# Side-chain changes in a minibinder for RidA

The target is the enamine deaminase RidA from Hyphomicrobiales.

Target sequence: MMPVDYLKPKGMHQNPAFTQALVVPAGSRLVMIGGQNSVDSDGKLVDGDLGVQTTQALANLKLCLDAAGADIDDLVKVTIYIDGDLDIMPGFQSWVKFAGQPTNPPIVTVLKVLALGRPGVLVEIEATAVLPS

Starting binder sequence: DEFEDLFDAAVEKNGDDNEKIFMTLYSALLIFFPEEDEIDEEELREEYEEYKGDDDDLEGLYRTFRRKYYRFARLKRRRQ

Every structure and binding outcome here comes from computational prediction, with nothing measured in an assay.

## The target's loop around Gln101

The first mutant puts tyrosine in place of the binder's Asn14, a helix 1 residue that touches the target's Gly100 and hydrogen-bonds to its Gln101 backbone. Predicted affinity decreases sharply. Tyrosine keeps those interactions, but the binder's Lys13 loses the target's Lys97 and Phe98, and its Glu2 leaves Met89. The ring probably needs enough room to displace helix 1.

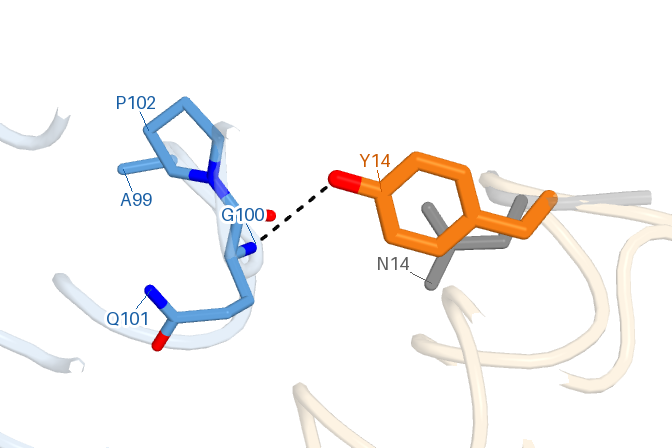
Tyrosine (orange) in place of binder Asn14 (gray, overlaid on the new pose), with target residues Ala99 to Pro102 in blue. Dashes in these pictures mark polar contacts in a single prediction; the discussion ignores those that don't recur across predictions.

The starting design remains the parent, the best so far. Next come glutamine in place of its Lys20, which lies against the target's Gln101, and phenylalanine in place of Tyr69, which touches the target's Met89. Predicted affinity decreases. Both new residues keep their partners, but binder Asn14 loses its hold on the loop. That points toward position 20, though the pair leaves the cause uncertain.

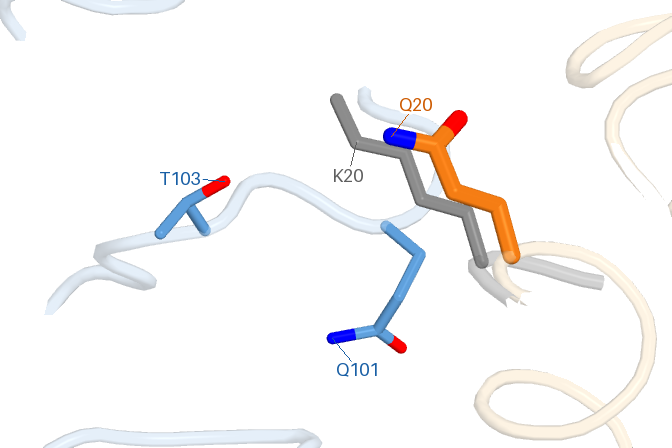
Glutamine in place of binder Lys20, near target Gln101 and Thr103.

The binder's Met23, on helix 2, touches the target's Pro16 and Gln101. With glutamine in place of Met23, predicted affinity increases, and this mutant becomes the parent. The partners are the same, so contacts alone do not explain the gain. An amide of similar length may suit this partly polar spot better.

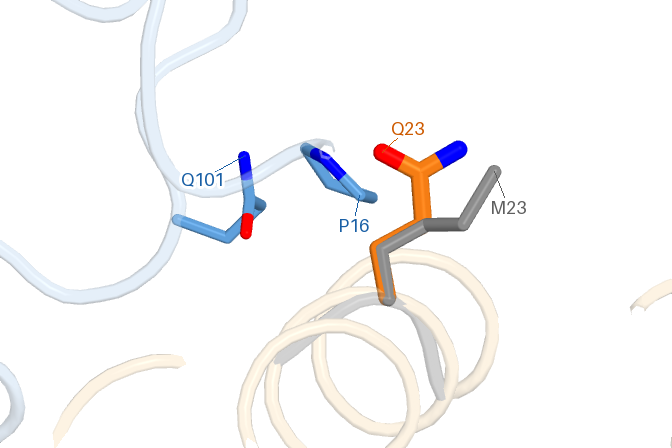
Glutamine in place of binder Met23, with target Pro16 and Gln101.

Valine in place of binder Asn14 alters the residue bonded to the target's Gln101 backbone. The result is a large decrease in predicted affinity. Val14 makes no lasting target contact, and binder Ala9 loses the target's Val96. Valine is probably too short to reach the loop, and its branching next to the backbone is poorly suited to a helix.

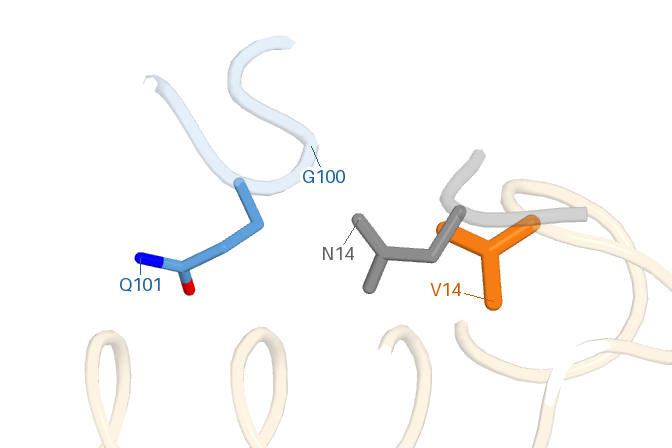
Valine in place of binder Asn14, beside target Gly100 and Gln101.

In the current parent, Lys20 both touches the target's Gln101 and hydrogen-bonds to its backbone. Glutamate in place of Lys20 decreases predicted affinity steeply, and the model cannot place the binder reliably. Lysine can donate a hydrogen bond to a backbone carbonyl, whereas glutamate would likely be repelled by one.

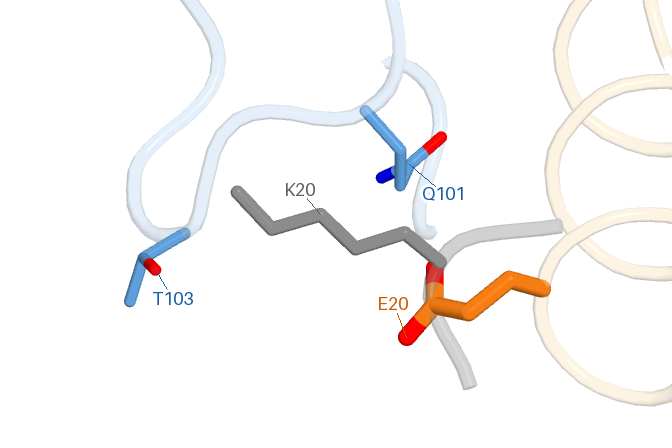
Glutamate in place of binder Lys20, near target Gln101 and Thr103.

## Helix 1 along the target's helical surface

The binder's Glu2 touches the target's Met89, makes a backbone hydrogen bond to Gln93 and sits near the like-charged Asp87, while binder Ala10 only grazes Val96. This mutant has tyrosine in place of Glu2 and valine in place of Ala10. Predicted affinity decreases greatly. Tyr2 lies against the target's Asp87, Met89 and Pro90, and Val10 meets Val96, but the binder's Ala9 and Lys13 lose Val96 and Phe98, respectively. Either larger residue could be unseating the helix.

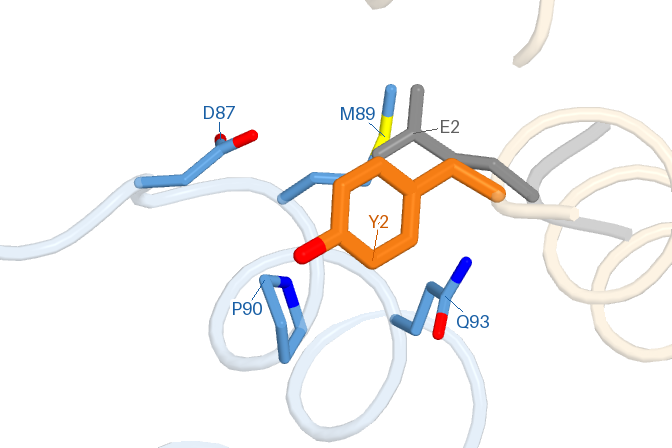
Tyrosine in place of binder Glu2, with target Asp87, Met89, Pro90 and Gln93.

Tyrosine in place of binder Ala10, on its own, enlarges the residue brushing the target's Val96. Predicted affinity decreases by a wide margin, with no dependable binding arrangement. Alanine's light contact may reflect a narrow gap that cannot take a ring.

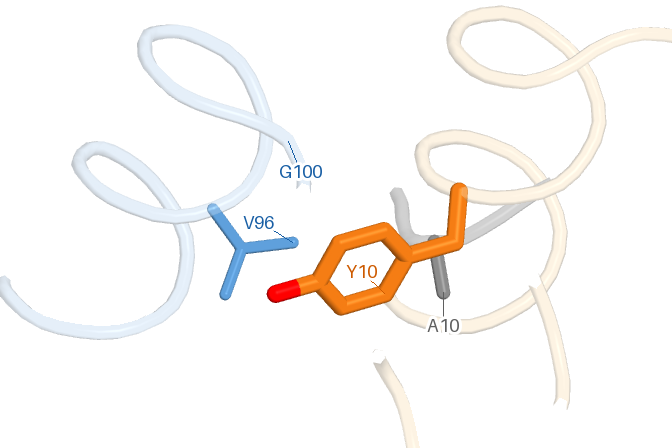
Tyrosine in place of binder Ala10, near target Val96 and Gly100.

## The loops around Pro16 and Gln101

The binder's Tyr26 rests on the target's Pro16. With serine in place of Tyr26, predicted affinity decreases. Serine has no consistent target contact. Aromatic rings stack well against proline, and losing that cover is the likely cost.

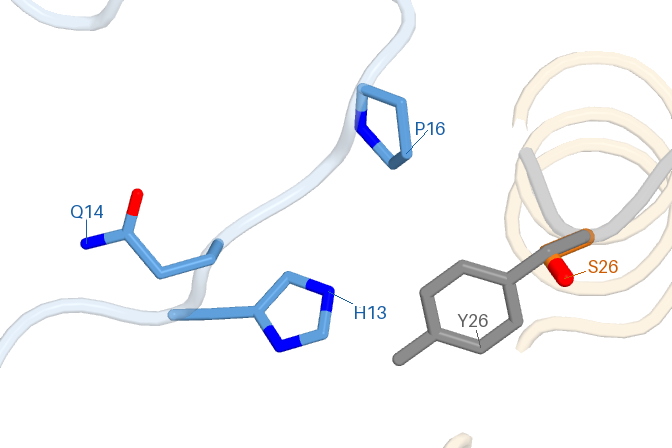
Serine in place of binder Tyr26, with target His13, Gln14 and Pro16.

Threonine in place of binder Lys20 shortens the side chain that bonds to the target's Gln101 backbone. A large decrease in predicted affinity follows. Threonine still touches Gln101 but makes no hydrogen bond, and binder Asn14 detaches from the loop, as it did alongside Gln20. Lysine's long reach seems to steady the neighboring contacts too.

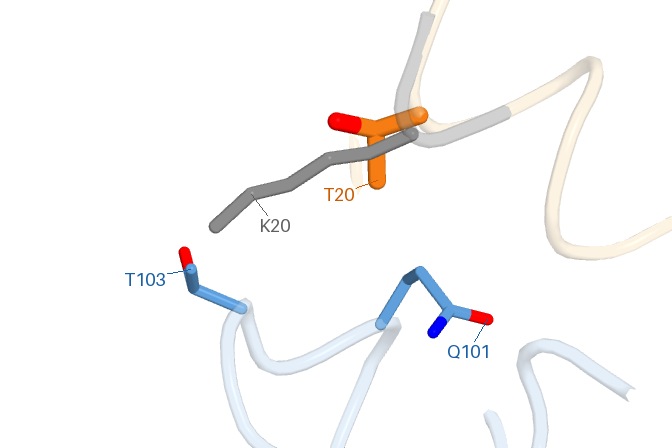
Threonine in place of binder Lys20, near target Gln101 and Thr103.

The next mutant combines leucine in place of binder Asn14, at the target's Gly100 and Gln101, with glutamate in place of Ala73, a helix 4 residue with no regular target contact. Predicted affinity increases, and both changes join Gln23 in the new parent.

Leu14 gives up the backbone hydrogen bond but lies against both loop residues. Binder Lys20 gains a hydrogen bond to the target's Thr103, Thr24 gains one to Gln101, and Leu6 reaches Met89, although Ala9 and Lys13 shed some contacts. Leucine plausibly offers more reach than valine with less bulk than tyrosine. Glu73 stays off the target, but neither change is tested alone, so the credit belongs to the pair.

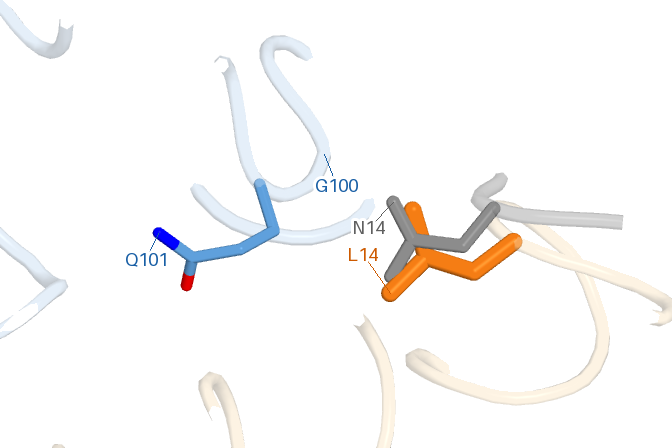
Leucine in place of binder Asn14, with target Gly100 and Gln101.

The binder's Ser27 sits against the target's Pro16 and Ala17. Asparagine in place of Ser27 decreases predicted affinity. It hydrogen-bonds to the target's Gln101, but both it and binder Gln23 lose Pro16, and binder Lys20 loses Thr103. The new bond apparently does not repay the disturbance from a larger side chain.

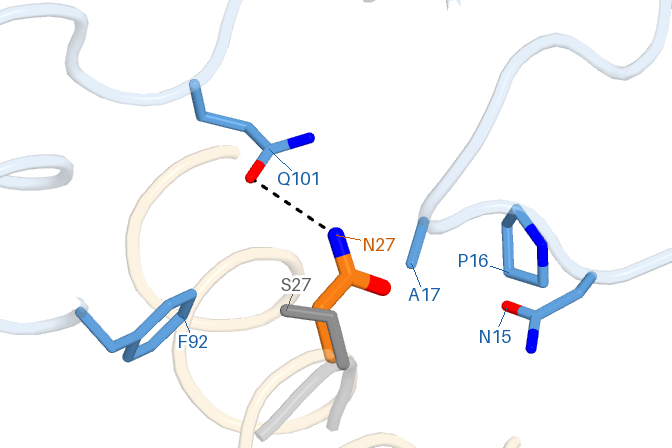
Asparagine in place of binder Ser27, among target Asn15, Pro16, Ala17, Phe92 and Gln101.

## The Met89 and Phe92 patch

Phenylalanine in place of binder Glu2 changes the residue that touches the target's Met89 and Gln93 and sits near its acidic Asp87. Predicted affinity decreases. The ring meets Met89 and Gln93, but the backbone hydrogen bond to Gln93 disappears, and binder Leu6 loses Met89. Any relief from charge repulsion seems outweighed by a poorer fit.

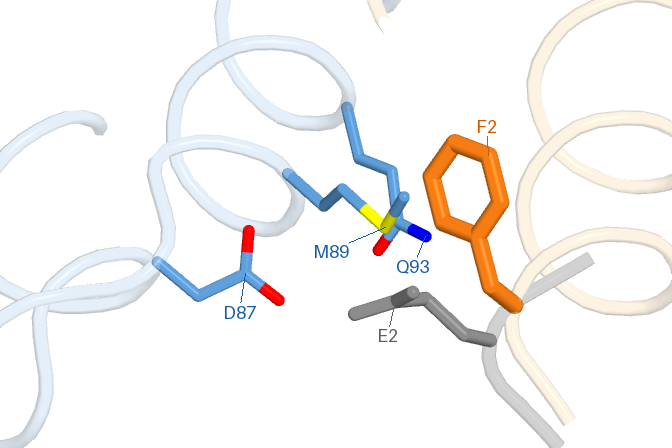
Phenylalanine in place of binder Glu2, with target Asp87, Met89 and Gln93.

The binder's Ala28 touches the target's Phe92, and its Phe32 nestles against Ile88, Met89 and Phe92. With arginine in place of Ala28 and tyrosine in place of Phe32, predicted affinity decreases heavily, and the binder's position becomes uncertain. A bulky charge or an added hydroxyl could each be costly on this hydrophobic patch.

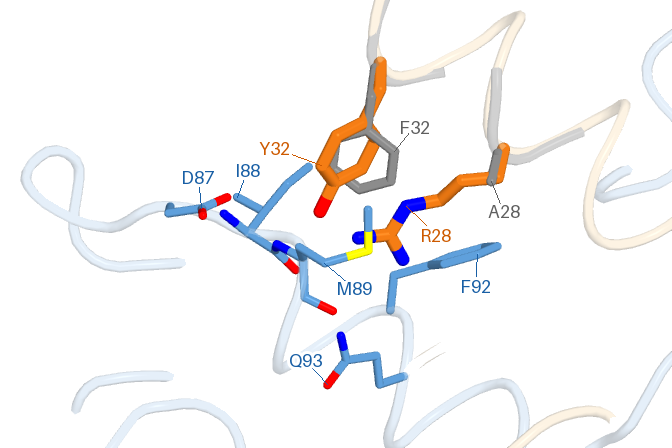
Arginine in place of binder Ala28 and tyrosine in place of Phe32, overlaid on the parent's pose near target Ile88, Met89 and Phe92.

## Helix 2 at Gln101 and Thr103

Here the binder gets methionine in place of Gln23, which touches the target's Pro16 and Gln101, and isoleucine in place of Thr24, which touches Val96 and hydrogen-bonds to Gln101. Predicted affinity decreases. Met23 keeps the same partners, and Ile24 contacts Val96, Gly100 and Gln101 without the hydrogen bond. Binder Leu14 leaves the loop and Lys20 loses Thr103. Undoing the earlier gain at position 23 probably contributes, and isoleucine may crowd out Leu14.

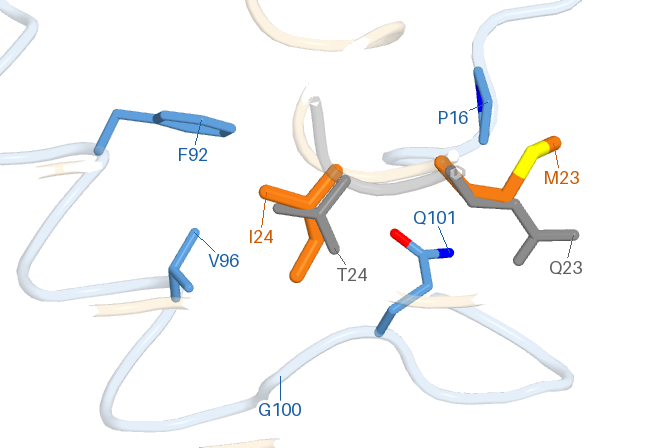
Methionine in place of binder Gln23 and isoleucine in place of Thr24, with target Pro16, Val96, Gly100 and Gln101.

The binder's Leu6 contacts the target's Met89, Phe92 and Gln93, while its Lys20 bonds to Gln101 and Thr103. Isoleucine in place of Leu6, together with phenylalanine in place of Lys20, decreases predicted affinity sharply. No trustworthy complex emerges. Phenylalanine cannot supply lysine's hydrogen bonds, which may be explanation enough, so isoleucine's effect stays unknown.

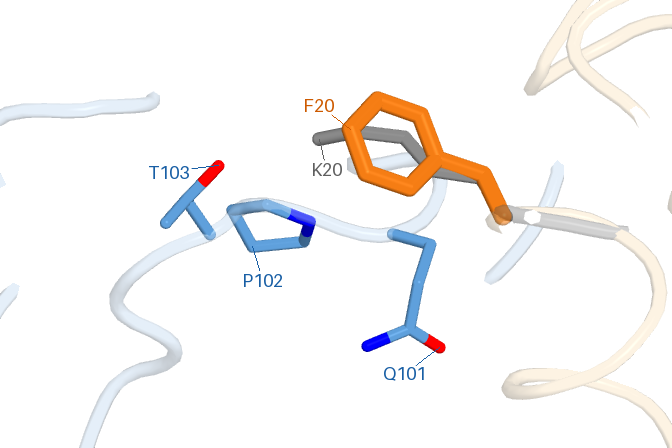
Phenylalanine in place of binder Lys20, overlaid on the parent's pose near target Gln101, Pro102 and Thr103.

Leucine in place of binder Lys20 and glutamine in place of Thr24 alter side chains that both hydrogen-bond to the target's Gln101. The decrease in predicted affinity is large, and the model settles on no reliable placement. Leucine lacks a hydrogen-bond donor, and glutamine may be too long for threonine's space beside the target's Val96.

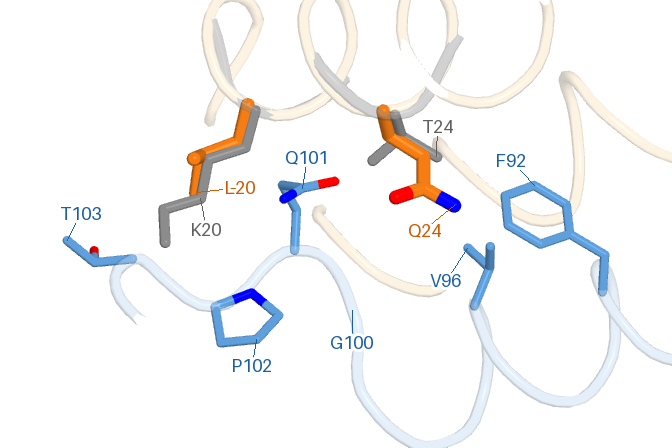
Leucine in place of binder Lys20 and glutamine in place of Thr24, overlaid on the parent's pose near target Val96, Gln101 and Thr103.

## Around Lys97, Pro16 and Gly100

The binder's Ala9 touches the target's Lys97. With tyrosine in place of Ala9, predicted affinity decreases. The ring keeps Lys97 and adds Gln93, but binder Leu6 loses the target's Met89. The extra bulk may tilt helix 1 away from the hydrophobic patch.

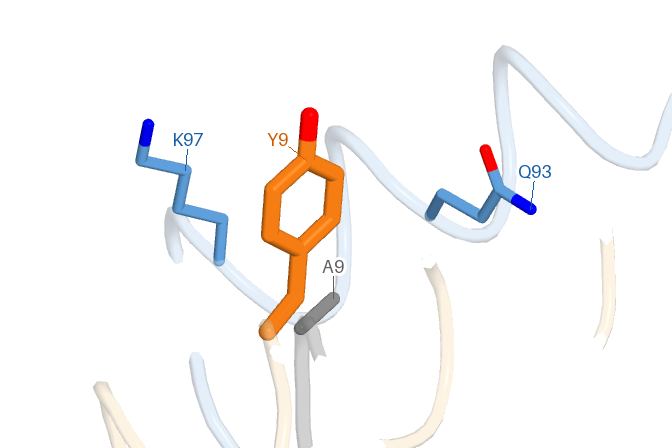
Tyrosine in place of binder Ala9, with target Gln93 and Lys97.

Another mutant has valine in place of binder Tyr26, which covers the target's Pro16, and glycine in place of Ala28, which meets Phe92. Predicted affinity decreases, and the binder shifts on the target. Val26 touches Pro16 and Ala17, while Gly28 only skims Phe92 and Trp95. The binder's Glu2 and Lys13 lose their hydrogen bonds to Gln93 and Phe98, though Lys13 finds the Lys97 backbone. Losing the ring, the methyl group or both probably lets helix 2 slide.

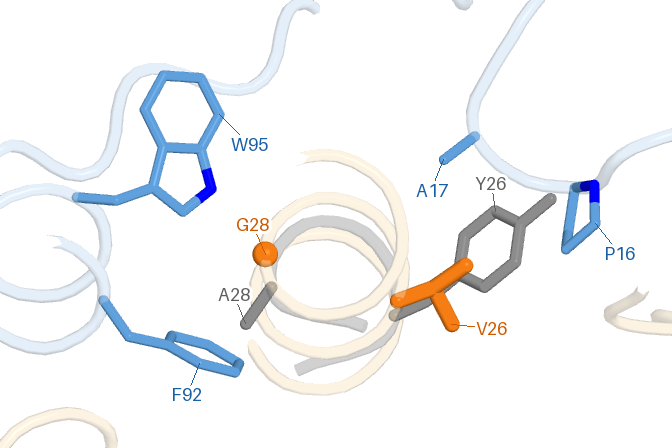
Valine in place of binder Tyr26 and glycine in place of Ala28, with the parent overlaid on the new pose, near target Pro16, Ala17, Phe92 and Trp95.

The binder's Leu14 lies against the target's Gly100 and Gln101. Tyrosine in place of Leu14 brings a steep decrease in predicted affinity. Tyr14 touches Gly100 and hydrogen-bonds to the Gln101 backbone, but binder Glu2 loses Met89 and Gln93. As in the first mutant, accommodating the ring appears to disturb the far end of helix 1.

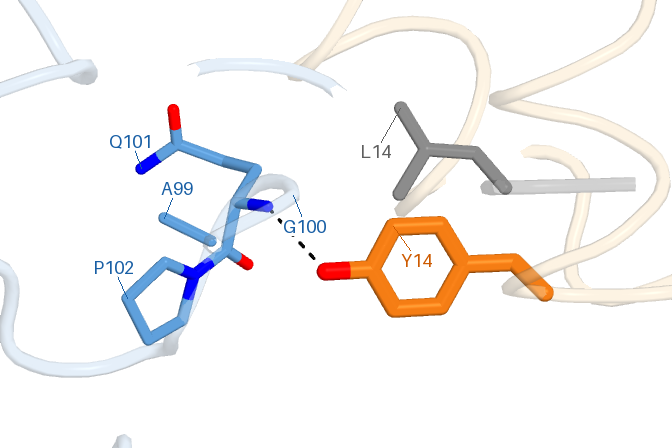
Tyrosine in place of binder Leu14, with the parent overlaid on the new pose, beside target Ala99 to Pro102.

## What this RidA surface asks of a binder

The best design overall carries Leu14, Gln23 and Glu73. Its predicted affinity is higher than the starting design's, and its interface is modelled with confidence.

Final binder sequence: DEFEDLFDAAVEKLGDDNEKIFQTLYSALLIFFPEEDEIDEEELREEYEEYKGDDDDLEGLYRTFRRKYYRFERLKRRRQ

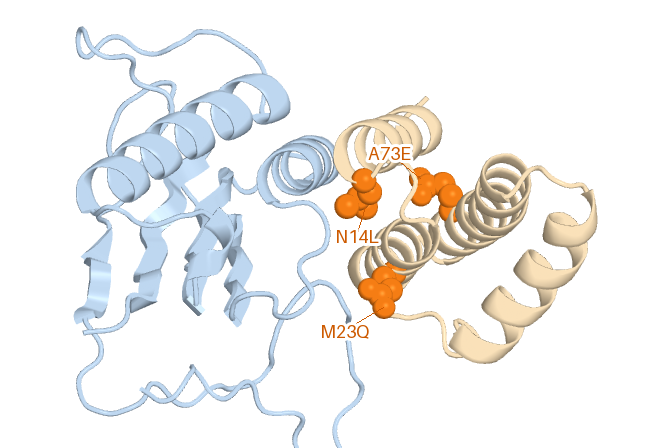
The final complex, with the target in pale blue, the binder in pale orange and the side chains that differ from the start as orange spheres.

At the target's Gly100 to Thr103 loop, the predictions favor a long, positively charged hydrogen-bond donor at binder position 20, where every mutant lacking lysine fares worse. They also favor glutamine over methionine at 23, a small hydroxyl-bearing residue at 24 and, at least alongside Glu73, leucine at 14.

The target's Pro16 appears best served by an aromatic ring at binder position 26 and a small residue at 27. The Ile88, Met89 and Phe92 patch is covered by the binder's Leu6, Ala28, Ile31, Phe32 and Tyr69. Keeping it hydrophobic looks sensible, though none of those positions is changed alone.

The predictions argue against aromatic rings at binder positions 2, 9, 10 and 14, valine at 14, and short, acidic or hydrophobic residues at 20. They favor side chains that fit without displacing their neighbors, since a contact gained here often costs others elsewhere on the interface.